Engineer: The target is the ribonuclease P protein component: MHRSHRLKKNEHFQSVFQRGSSAANKQFVLYSAKQEGQAAFRAGISVSKKIGNAVIRNRVKRLIREAVARLETVIPRGLDLVIIARPGVETMTLEAIEQSLLHVMKRAKVIKQAPVHNGKRG

The starting minibinder is: ESVEELIEAFEEYTDIDIEFEPPEEGYYKNVAFTLAAVGRYLSEEGDVDEEFIAELVSEILEQAQ

The two are predicted to dock like this:
């Protein structure tokens, strides 16, 4: 009885990764999953306490939020993203963080494609 | 346990600081995905037991029902 419940919990856990992707580079790990509908993308940010004290972690989160905002136009709608900062990120500038996030997003294939039709420009 | 209590338990267990963007729709699924992703990463680093993470995620998903 308890054993079959544990197997179902593991199946629930594995199911959250379906229809998604992950990728990593030196500074970040990125997980993505499609959400139903056309909601804007959502980005959770994870910073380990090993990276620094609260001041350092808040700075890192702020820079990551700003970098994501600068990349907003290239991120598809309808995604949940989880951005996990790795040690070393605390020394980076905003520009370096932005470029690293773009790099890992390309590896995860979460970069928005061309407009709906080639006429573009509205 | 409430979803908020499960998030707190996760953060205490993992020593991770997570910033969520709480949606009006799909909140429980968003939380479950976020905790599962962070937990998977930490498990691959050898820091946590993935089975414990799976229990928390399962409880959150059950509350979405």
């Amino acid at each position: 009885m308890h054993r079959s419940h544990r197997l179902k919990k593991n199946e629930h856990f594995q199911s959250v990764f379906q229809r998604g992707s992950s990728a990593a580079n030196k500074q970040f790990v990125l997980y993505s999953a499609k959400q139903e509908g056309q909601a804007a993308f959502r980005a959770g940010i994870s910073v380990s306490k090993k990276i620094g004290n609260a001041v350092i972690r808040n700075r890192v989160k702020r820079l990551i939020r700003e970098a994501v905002a600068r990349l907003e136009t290239v991120i598809p709608r309808g995604l949940d993203l989880v951005i996990i900062a790795r040690p070393g990120v605390e020394t980076m500038t905003l520009e370096a963080i932005e470029q690293s996030l773009l790099h890992v997003m390309k590896r995860a294939k979460v970069i928005k494609q061309a407009p709906v039709h080639n006429g573009k420009r509205g | 346990e409430s979803v908020e209590e499960l998030i707190e338990a996760f953060e205490e267990y993992t020593d991770i600081d997570i910033e969520f963007e709480p949606p009006e729709e799909g909140y429980y699924k968003n939380v479950a995905f976020t905790l599962a992703a962070v937990g998977r990463y930490l498990s691959e680093e050898g820091d946590v037991d993935e089975e414990f993470i799976a229990e928390l995620v399962s409880e959150i998903l059950e509350q979405a029902q």

Analyst: The structures and binding effects here are all computed predictions, so experiments might show something different.

Engineer: After A37I in the binder's second helix, does predicted binding go down?

Analyst: Yes, it goes down, so Ala37 stays. Isoleucine keeps alanine's contacts with target Tyr31 and Val82 and reaches Phe17, but binder Arg40 leaves target Phe13 and binder Asn30 loses its hydrogen bond to target Asp80. Isoleucine may be too bulky to let the helix settle.

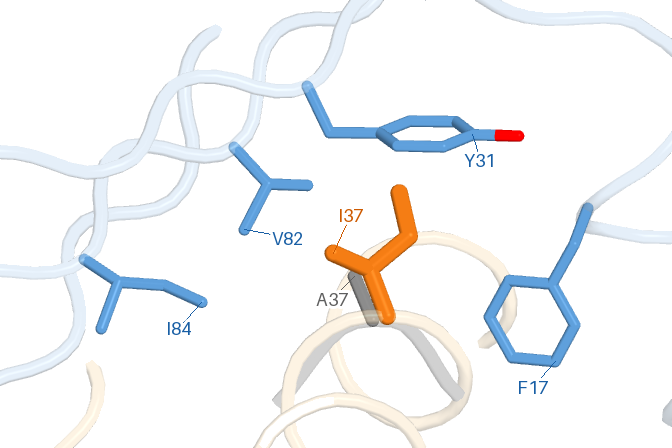
A37I, with the old side chain gray, the new one orange, and target Phe17, Tyr31, Val82 and Ile84 blue. The close-ups each come from a single predicted structure, whose polar contacts are dashed; the description keeps to bonds found in a majority of the models.

Engineer: Does F33D+E44D reduce the modelled affinity?

Analyst: Yes, modelled affinity falls sharply, and no reliable bound arrangement emerges. Binder Phe33 lay across target Tyr31, Ser32, Ala33, Asp80 and Val82, while binder Glu44 only grazed the target. Replacing that ring with a negative charge near target Asp80 is the likelier cause, though neither substitution is isolated.

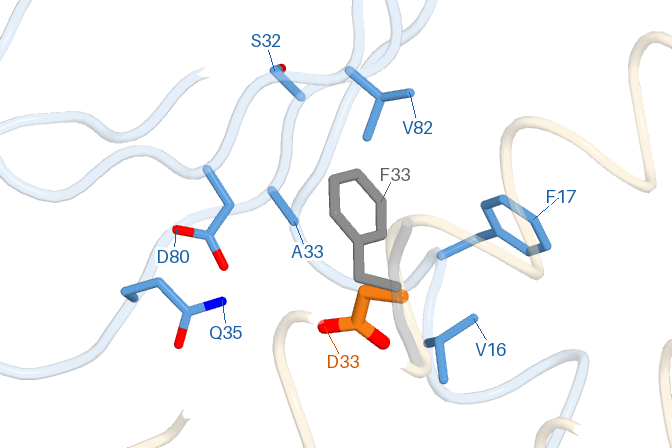
F33D, laid onto the earlier design's pose, near target Phe17, Ala33, Asp80 and Val82.

Engineer: Does V38W+E51D sacrifice predicted binding strength?

Analyst: Yes, predicted strength drops greatly, again without a dependable placement. Binder Val38 rested against target Ile84, and binder Glu51 formed a salt bridge with target Arg6. Tryptophan may not fit, or the shorter aspartate may not reach, but their effects can't be separated.

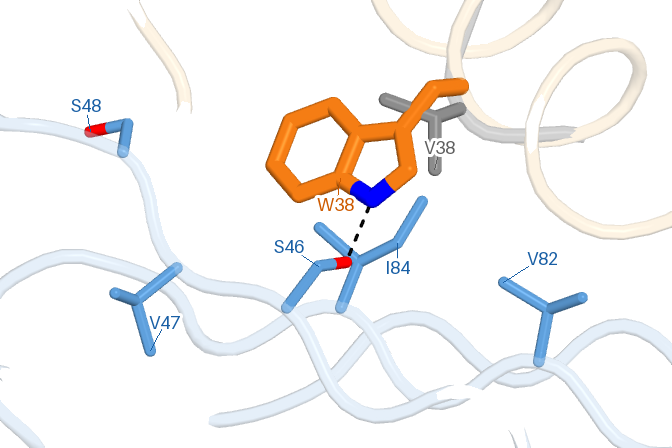
V38W beside target Ser46, Val82 and Ile84.

Engineer: After Y41W, does computed binding go down?

Analyst: No, computed binding stays level, and Tyr41 is retained. Both rings at this second-helix position touch target Val29 and Ile84. Tryptophan also reaches target Tyr31, with no evident benefit.

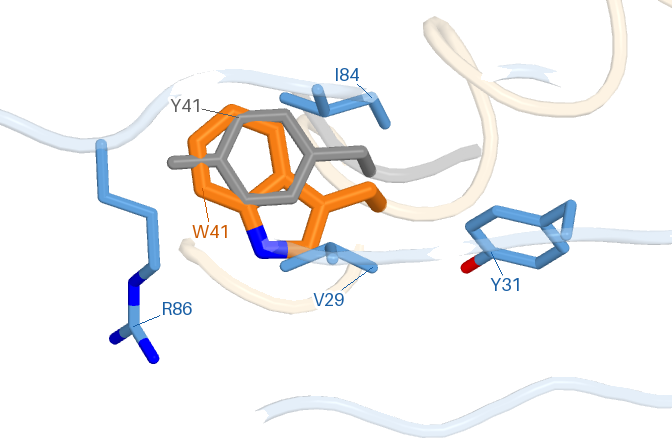
Y41W among target Val29, Tyr31, Ile84 and Arg86.

Engineer: Does I16Q reduce the expected affinity?

Analyst: No, expected affinity rises greatly, and this variant becomes the working design. Position 16 lies on the binder strand that pairs with a target strand. Isoleucine only rested against target Ser48. Glutamine keeps that contact and hydrogen-bonds to target Ser46 and the Ser48 backbone. Its amide appears to suit this polar edge, even though binder Asp15 loses its salt bridge to target Lys49.

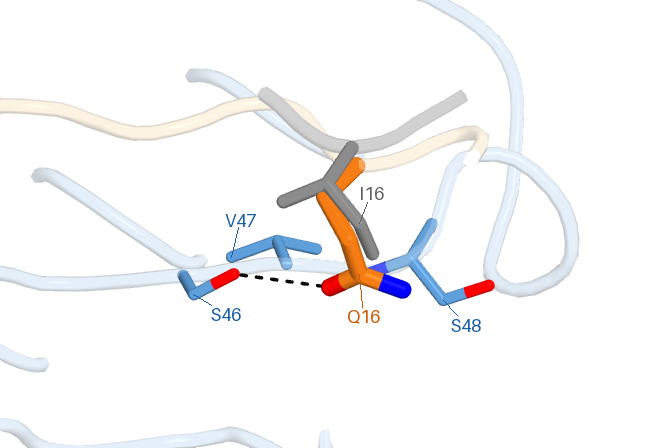
I16Q alongside target Ser46, Val47 and Ser48.

Engineer: Does N30F+A54R sacrifice modelled strength?

Analyst: Yes, modelled strength falls below the working design's. Binder Asn30 only brushed target Arg42 and Asp80, whereas phenylalanine presses against both and Ala43. In the binder's third helix, Arg54 keeps alanine's contact with target Phe13 and adds His12. However, binder Glu51 loses its salt bridge to target Arg6, and binder Ser58 its hydrogen bond to target His12. The contacts don't settle which substitution is responsible.

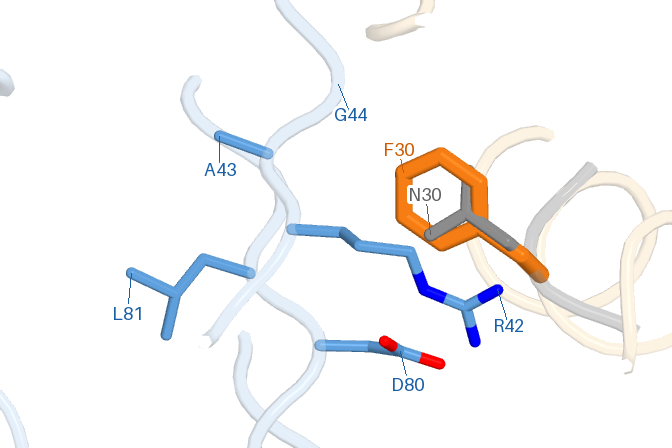
N30F near target Arg42, Ala43, Gly44 and Asp80.

Engineer: After A54R alone, does predicted binding go down?

Analyst: No, predicted binding holds level, and Ala54 stays. Arginine still touches target Phe13 and gains a hydrogen bond to Asn10, perhaps offsetting the same lost bonds to Arg6 and His12. The previous decline therefore seems to involve N30F, by itself or in that pairing.

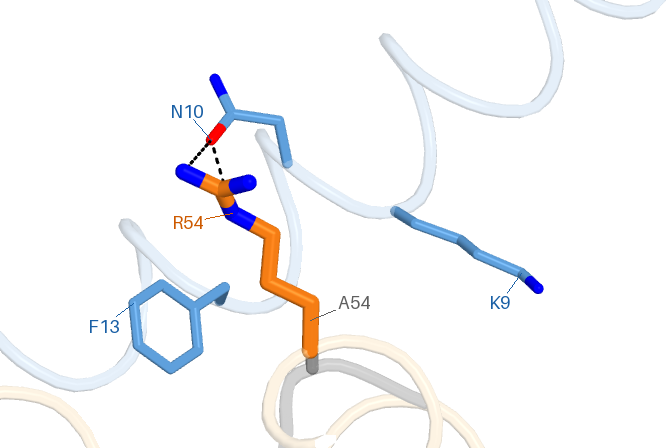
A54R beside target Lys9, Asn10 and Phe13.

Engineer: Does E21I reduce the computed affinity?

Analyst: No, computed affinity seems steady, so the working design is unchanged. On the binder strand, glutamate touched target Arg42 and hydrogen-bonded to the Ala43 backbone. Isoleucine pairs backbone to backbone with target Ala43 and lies against Ile45, Arg65 and Val68. Losses elsewhere, including the salt bridge from binder Lys29 to target Glu36, may cancel those gains.

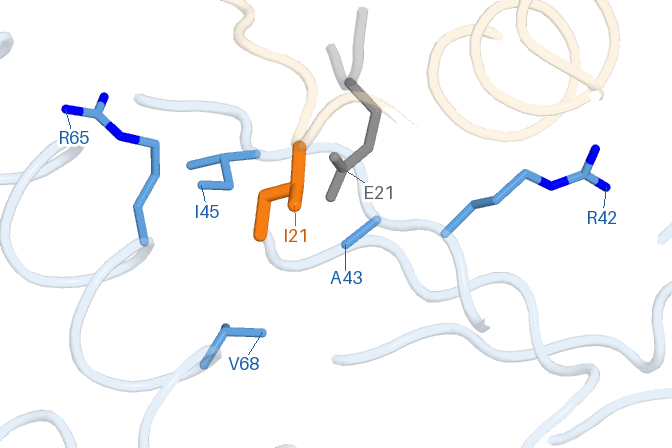
E21I among target Ala43, Ile45, Arg65 and Val68.

Engineer: Does Q16Y sacrifice predicted strength?

Analyst: Yes, the predicted loss is large, so Gln16 stays. Tyrosine covers target Ser46, Val47 and Ser48 but makes neither of glutamine's hydrogen bonds. This suggests that well-placed polar groups matter more here than covered surface.

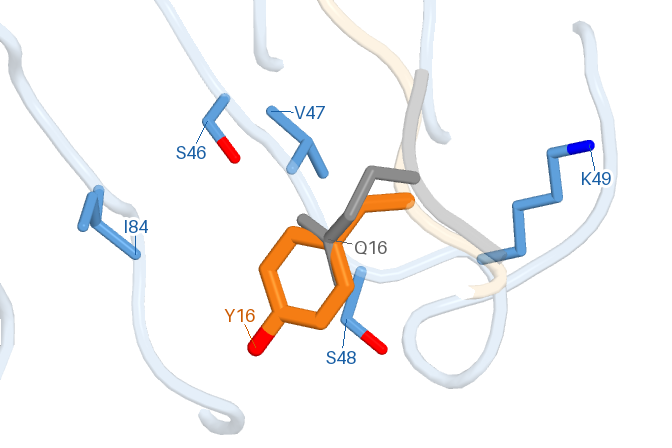
Q16Y alongside target Ser46, Val47, Ser48 and Lys49.

Engineer: After Q16M+F33L, does modelled binding go down?

Analyst: Yes, modelled binding weakens. Methionine lies along target Ser46 to Ser48 without glutamine's hydrogen bonds. Leucine keeps target Val16, Ala33, Asp80 and Val82 but loses the ring's contacts with Phe17, Tyr31 and Ser32. Either could contribute, although the missing hydrogen bonds fit the pattern at binder position 16.

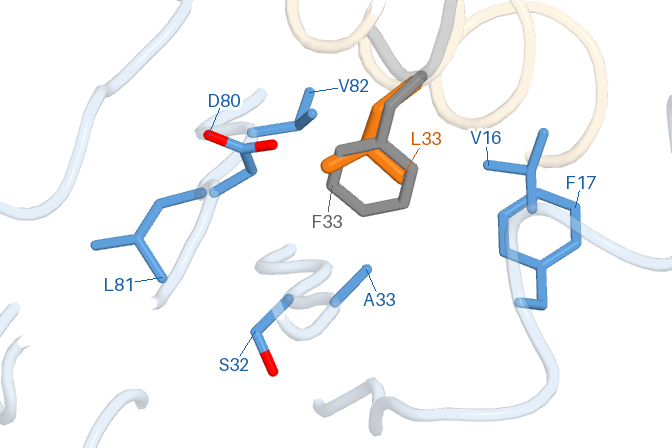
F33L near target Val16, Phe17, Ala33, Asp80 and Val82.

Engineer: Does I53D reduce the expected affinity?

Analyst: Yes, expected affinity drops steeply. Ile53, in the binder's third helix, is one of several residues surrounding target Phe13, and aspartate hardly reaches that ring. Binder Ser58 also loses its hold on target Lys9 and His12. A charge in this nonpolar cluster probably pays heavily for shedding water.

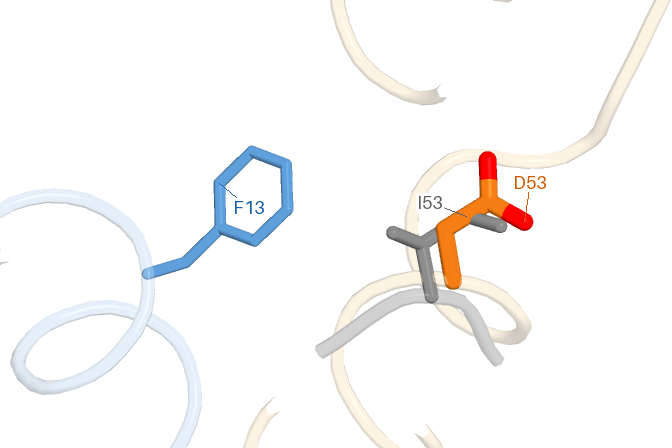
I53D next to target Phe13.

Engineer: Does E21I+N30F sacrifice computed strength?

Analyst: No, computed strength improves, and this becomes the working design, still carrying Gln16. Binder Ile21 replaces glutamate's hydrogen bond to target Ala43 with backbone pairing and rests on Ile45 and Arg65. Binder Phe30 covers target Arg42, Ala43, Gly44 and Asp80, where asparagine made little contact. Binder Pro22 and Tyr27 also settle against target Arg42. Since E21I alone is neutral and N30F loses ground alongside A54R, the benefit seems to depend on the combination.

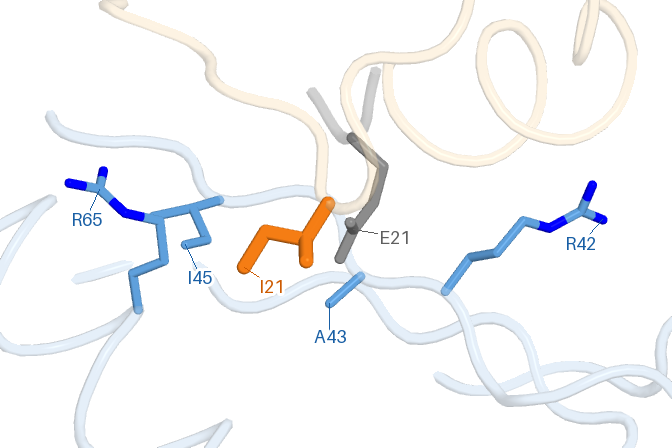
E21I beside target Arg42, Ala43, Ile45 and Arg65.

Engineer: After F33R+V38K, does predicted binding go down?

Analyst: Yes, predicted binding falls a long way, and the binder shifts position. Its Arg33 abandons phenylalanine's broad footprint and merely skims target Ala33, Lys34 and Asp80. Binder Lys38 still touches target Ser46 and Ile84, as valine did. Charges on this largely nonpolar helix face are probably costly, though neither substitution can take the blame alone.

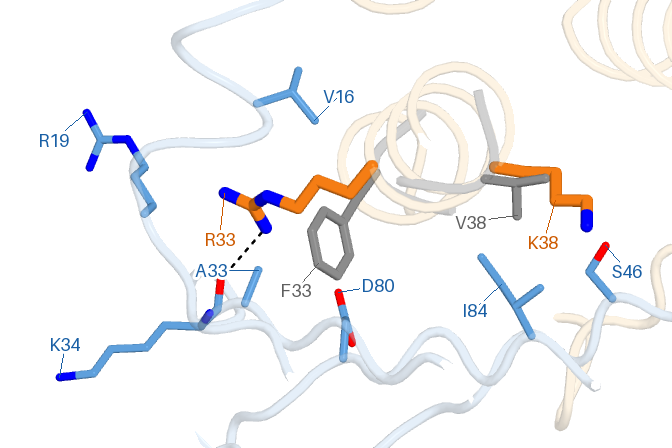
F33R+V38K with target Ala33, Lys34, Ser46, Asp80 and Ile84.

Engineer: Does F33L+A37V reduce the modelled affinity?

Analyst: No, modelled affinity seems steady, and neither substitution is kept. Leucine retains target Val16, Tyr31 and Asp80 but gives up Phe17, Ser32, Ala33 and Val82. Valine, a helical turn away, adds target Phe17 to alanine's contacts. One side chain growing may compensate for its neighbour shrinking.

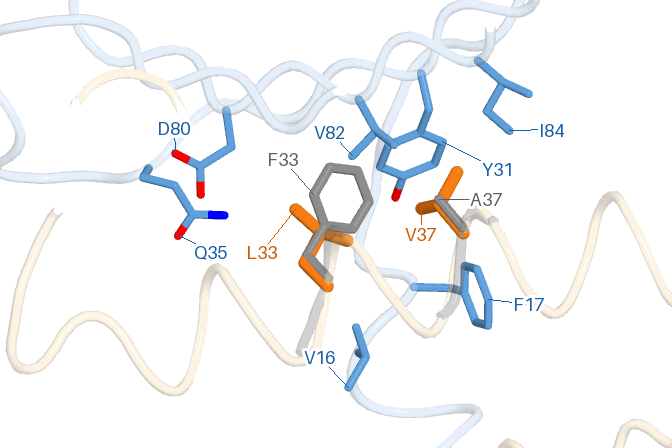
F33L+A37V among target Val16, Phe17, Tyr31, Asp80 and Val82.

Engineer: Does I60A sacrifice expected strength?

Analyst: Yes, expected strength declines. Neither side chain at this third-helix position consistently touches the target, so direct contacts don't explain it. Isoleucine may support the binder's own fold, which would fit binder Pro22 and Tyr27 coming away from target Arg42.

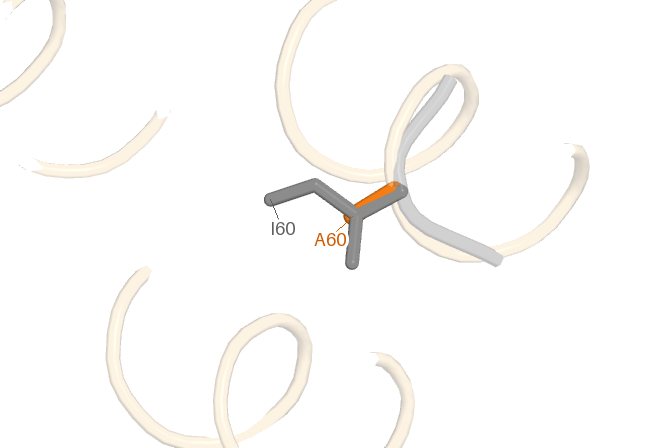
I60A, with no target residue close enough to be drawn.

Engineer: After A36E+A37L, does computed binding go down?

Analyst: Yes, computed binding goes down. Binder Ala36 nestled against target Phe13, Val16 and Phe17, and glutamate keeps only Phe13. Binder Leu37 adds target Phe17, but binder Phe33 loses target Tyr31. Charge, bulk or both may disturb the close fit of the second helix.

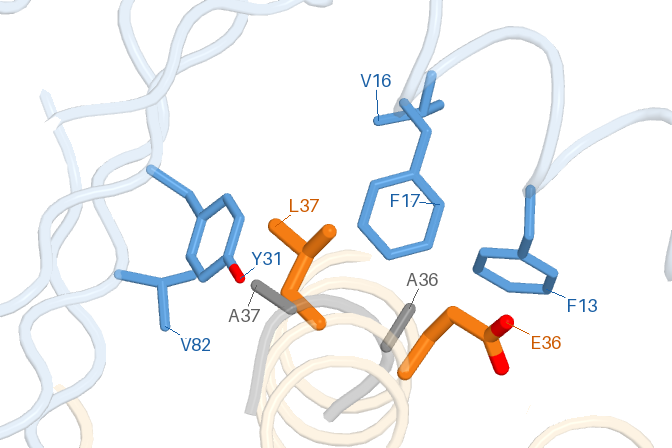
A36E+A37L facing target Phe13, Val16, Phe17, Tyr31 and Val82.

Engineer: Does A54W+E62Y reduce the predicted affinity?

Analyst: No, predicted affinity is about the same, and the working design stands. Tryptophan extends alanine's contact with target Phe13 to Lys9 and His12, while binder position 62 makes no lasting contact either way. Binder Ile53 leaves target Phe13 and binder Arg40 loses its hydrogen bond to target Gln14, possibly offsetting the added surface.

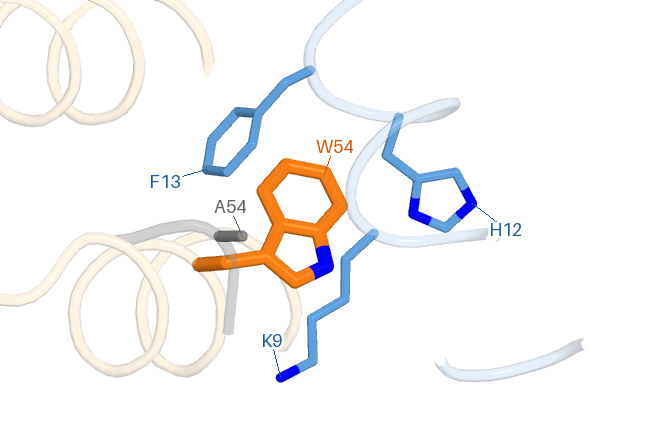
A54W beside target Lys9, His12 and Phe13.

Engineer: Does D15G sacrifice modelled strength?

Analyst: No, modelled strength is preserved, though the substitution isn't carried forward. In the binder loop before the strand, glycine loses aspartate's packing against target Lys49 but keeps the backbone hydrogen bond to it. The side chain therefore appears dispensable.

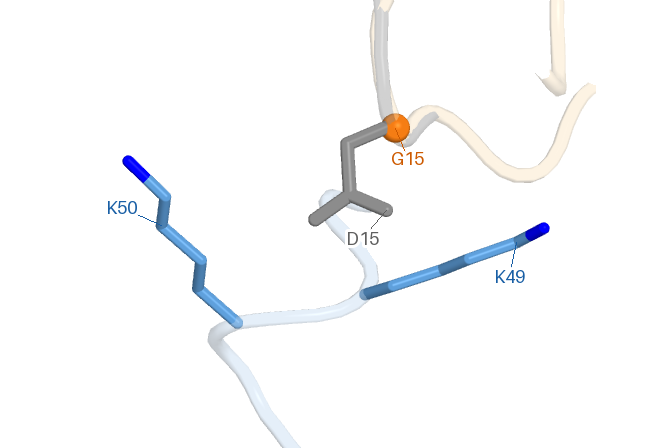
D15G near target Lys49 and Lys50.

Engineer: Which design is best overall?

Analyst: The one carrying I16Q+E21I+N30F, which is predicted to bind far better than the start and has a confidently modelled interface: ESVEELIEAFEEYTDQDIEFIPPEEGYYKFVAFTLAAVGRYLSEEGDVDEEFIAELVSEILEQAQ

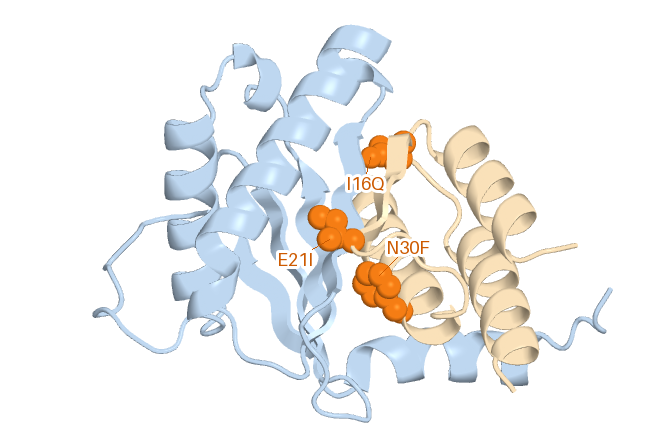
The whole final complex, with the target pale blue, the binder pale orange, and the side chains changed by I16Q+E21I+N30F as orange spheres.

Engineer: What does this target want from a binder?

Analyst: The predictions favor backbone pairing along target Ala43, Ile45, Val47 and Lys49, with glutamine at binder position 16 to hydrogen-bond to target Ser46 and Ser48. Binder Asp17 and Glu19 meet the positive charges of target Arg57, Lys61 and Arg65, though no variant tests them. Near target Arg42 and Ala43, the nonpolar binder pair Ile21 and Phe30 is favored together.

On the binder's helices, they favor a large hydrophobic residue at 33, small ones at 36 and 37, valine at 38, and isoleucine at 53 against target Phe13. Tyrosine or tryptophan serves at binder position 41, and Ile60 seems worth keeping despite lying outside the interface. The predictions argue against giving up glutamine's hydrogen bonds, crowding position 37 or putting aspartate at 53. Charges at 33, 36 and 38, and tryptophan at 38, also look unfavorable, although that evidence comes from paired substitutions. Larger side chains at 41 and 54 add contacts without a predicted gain.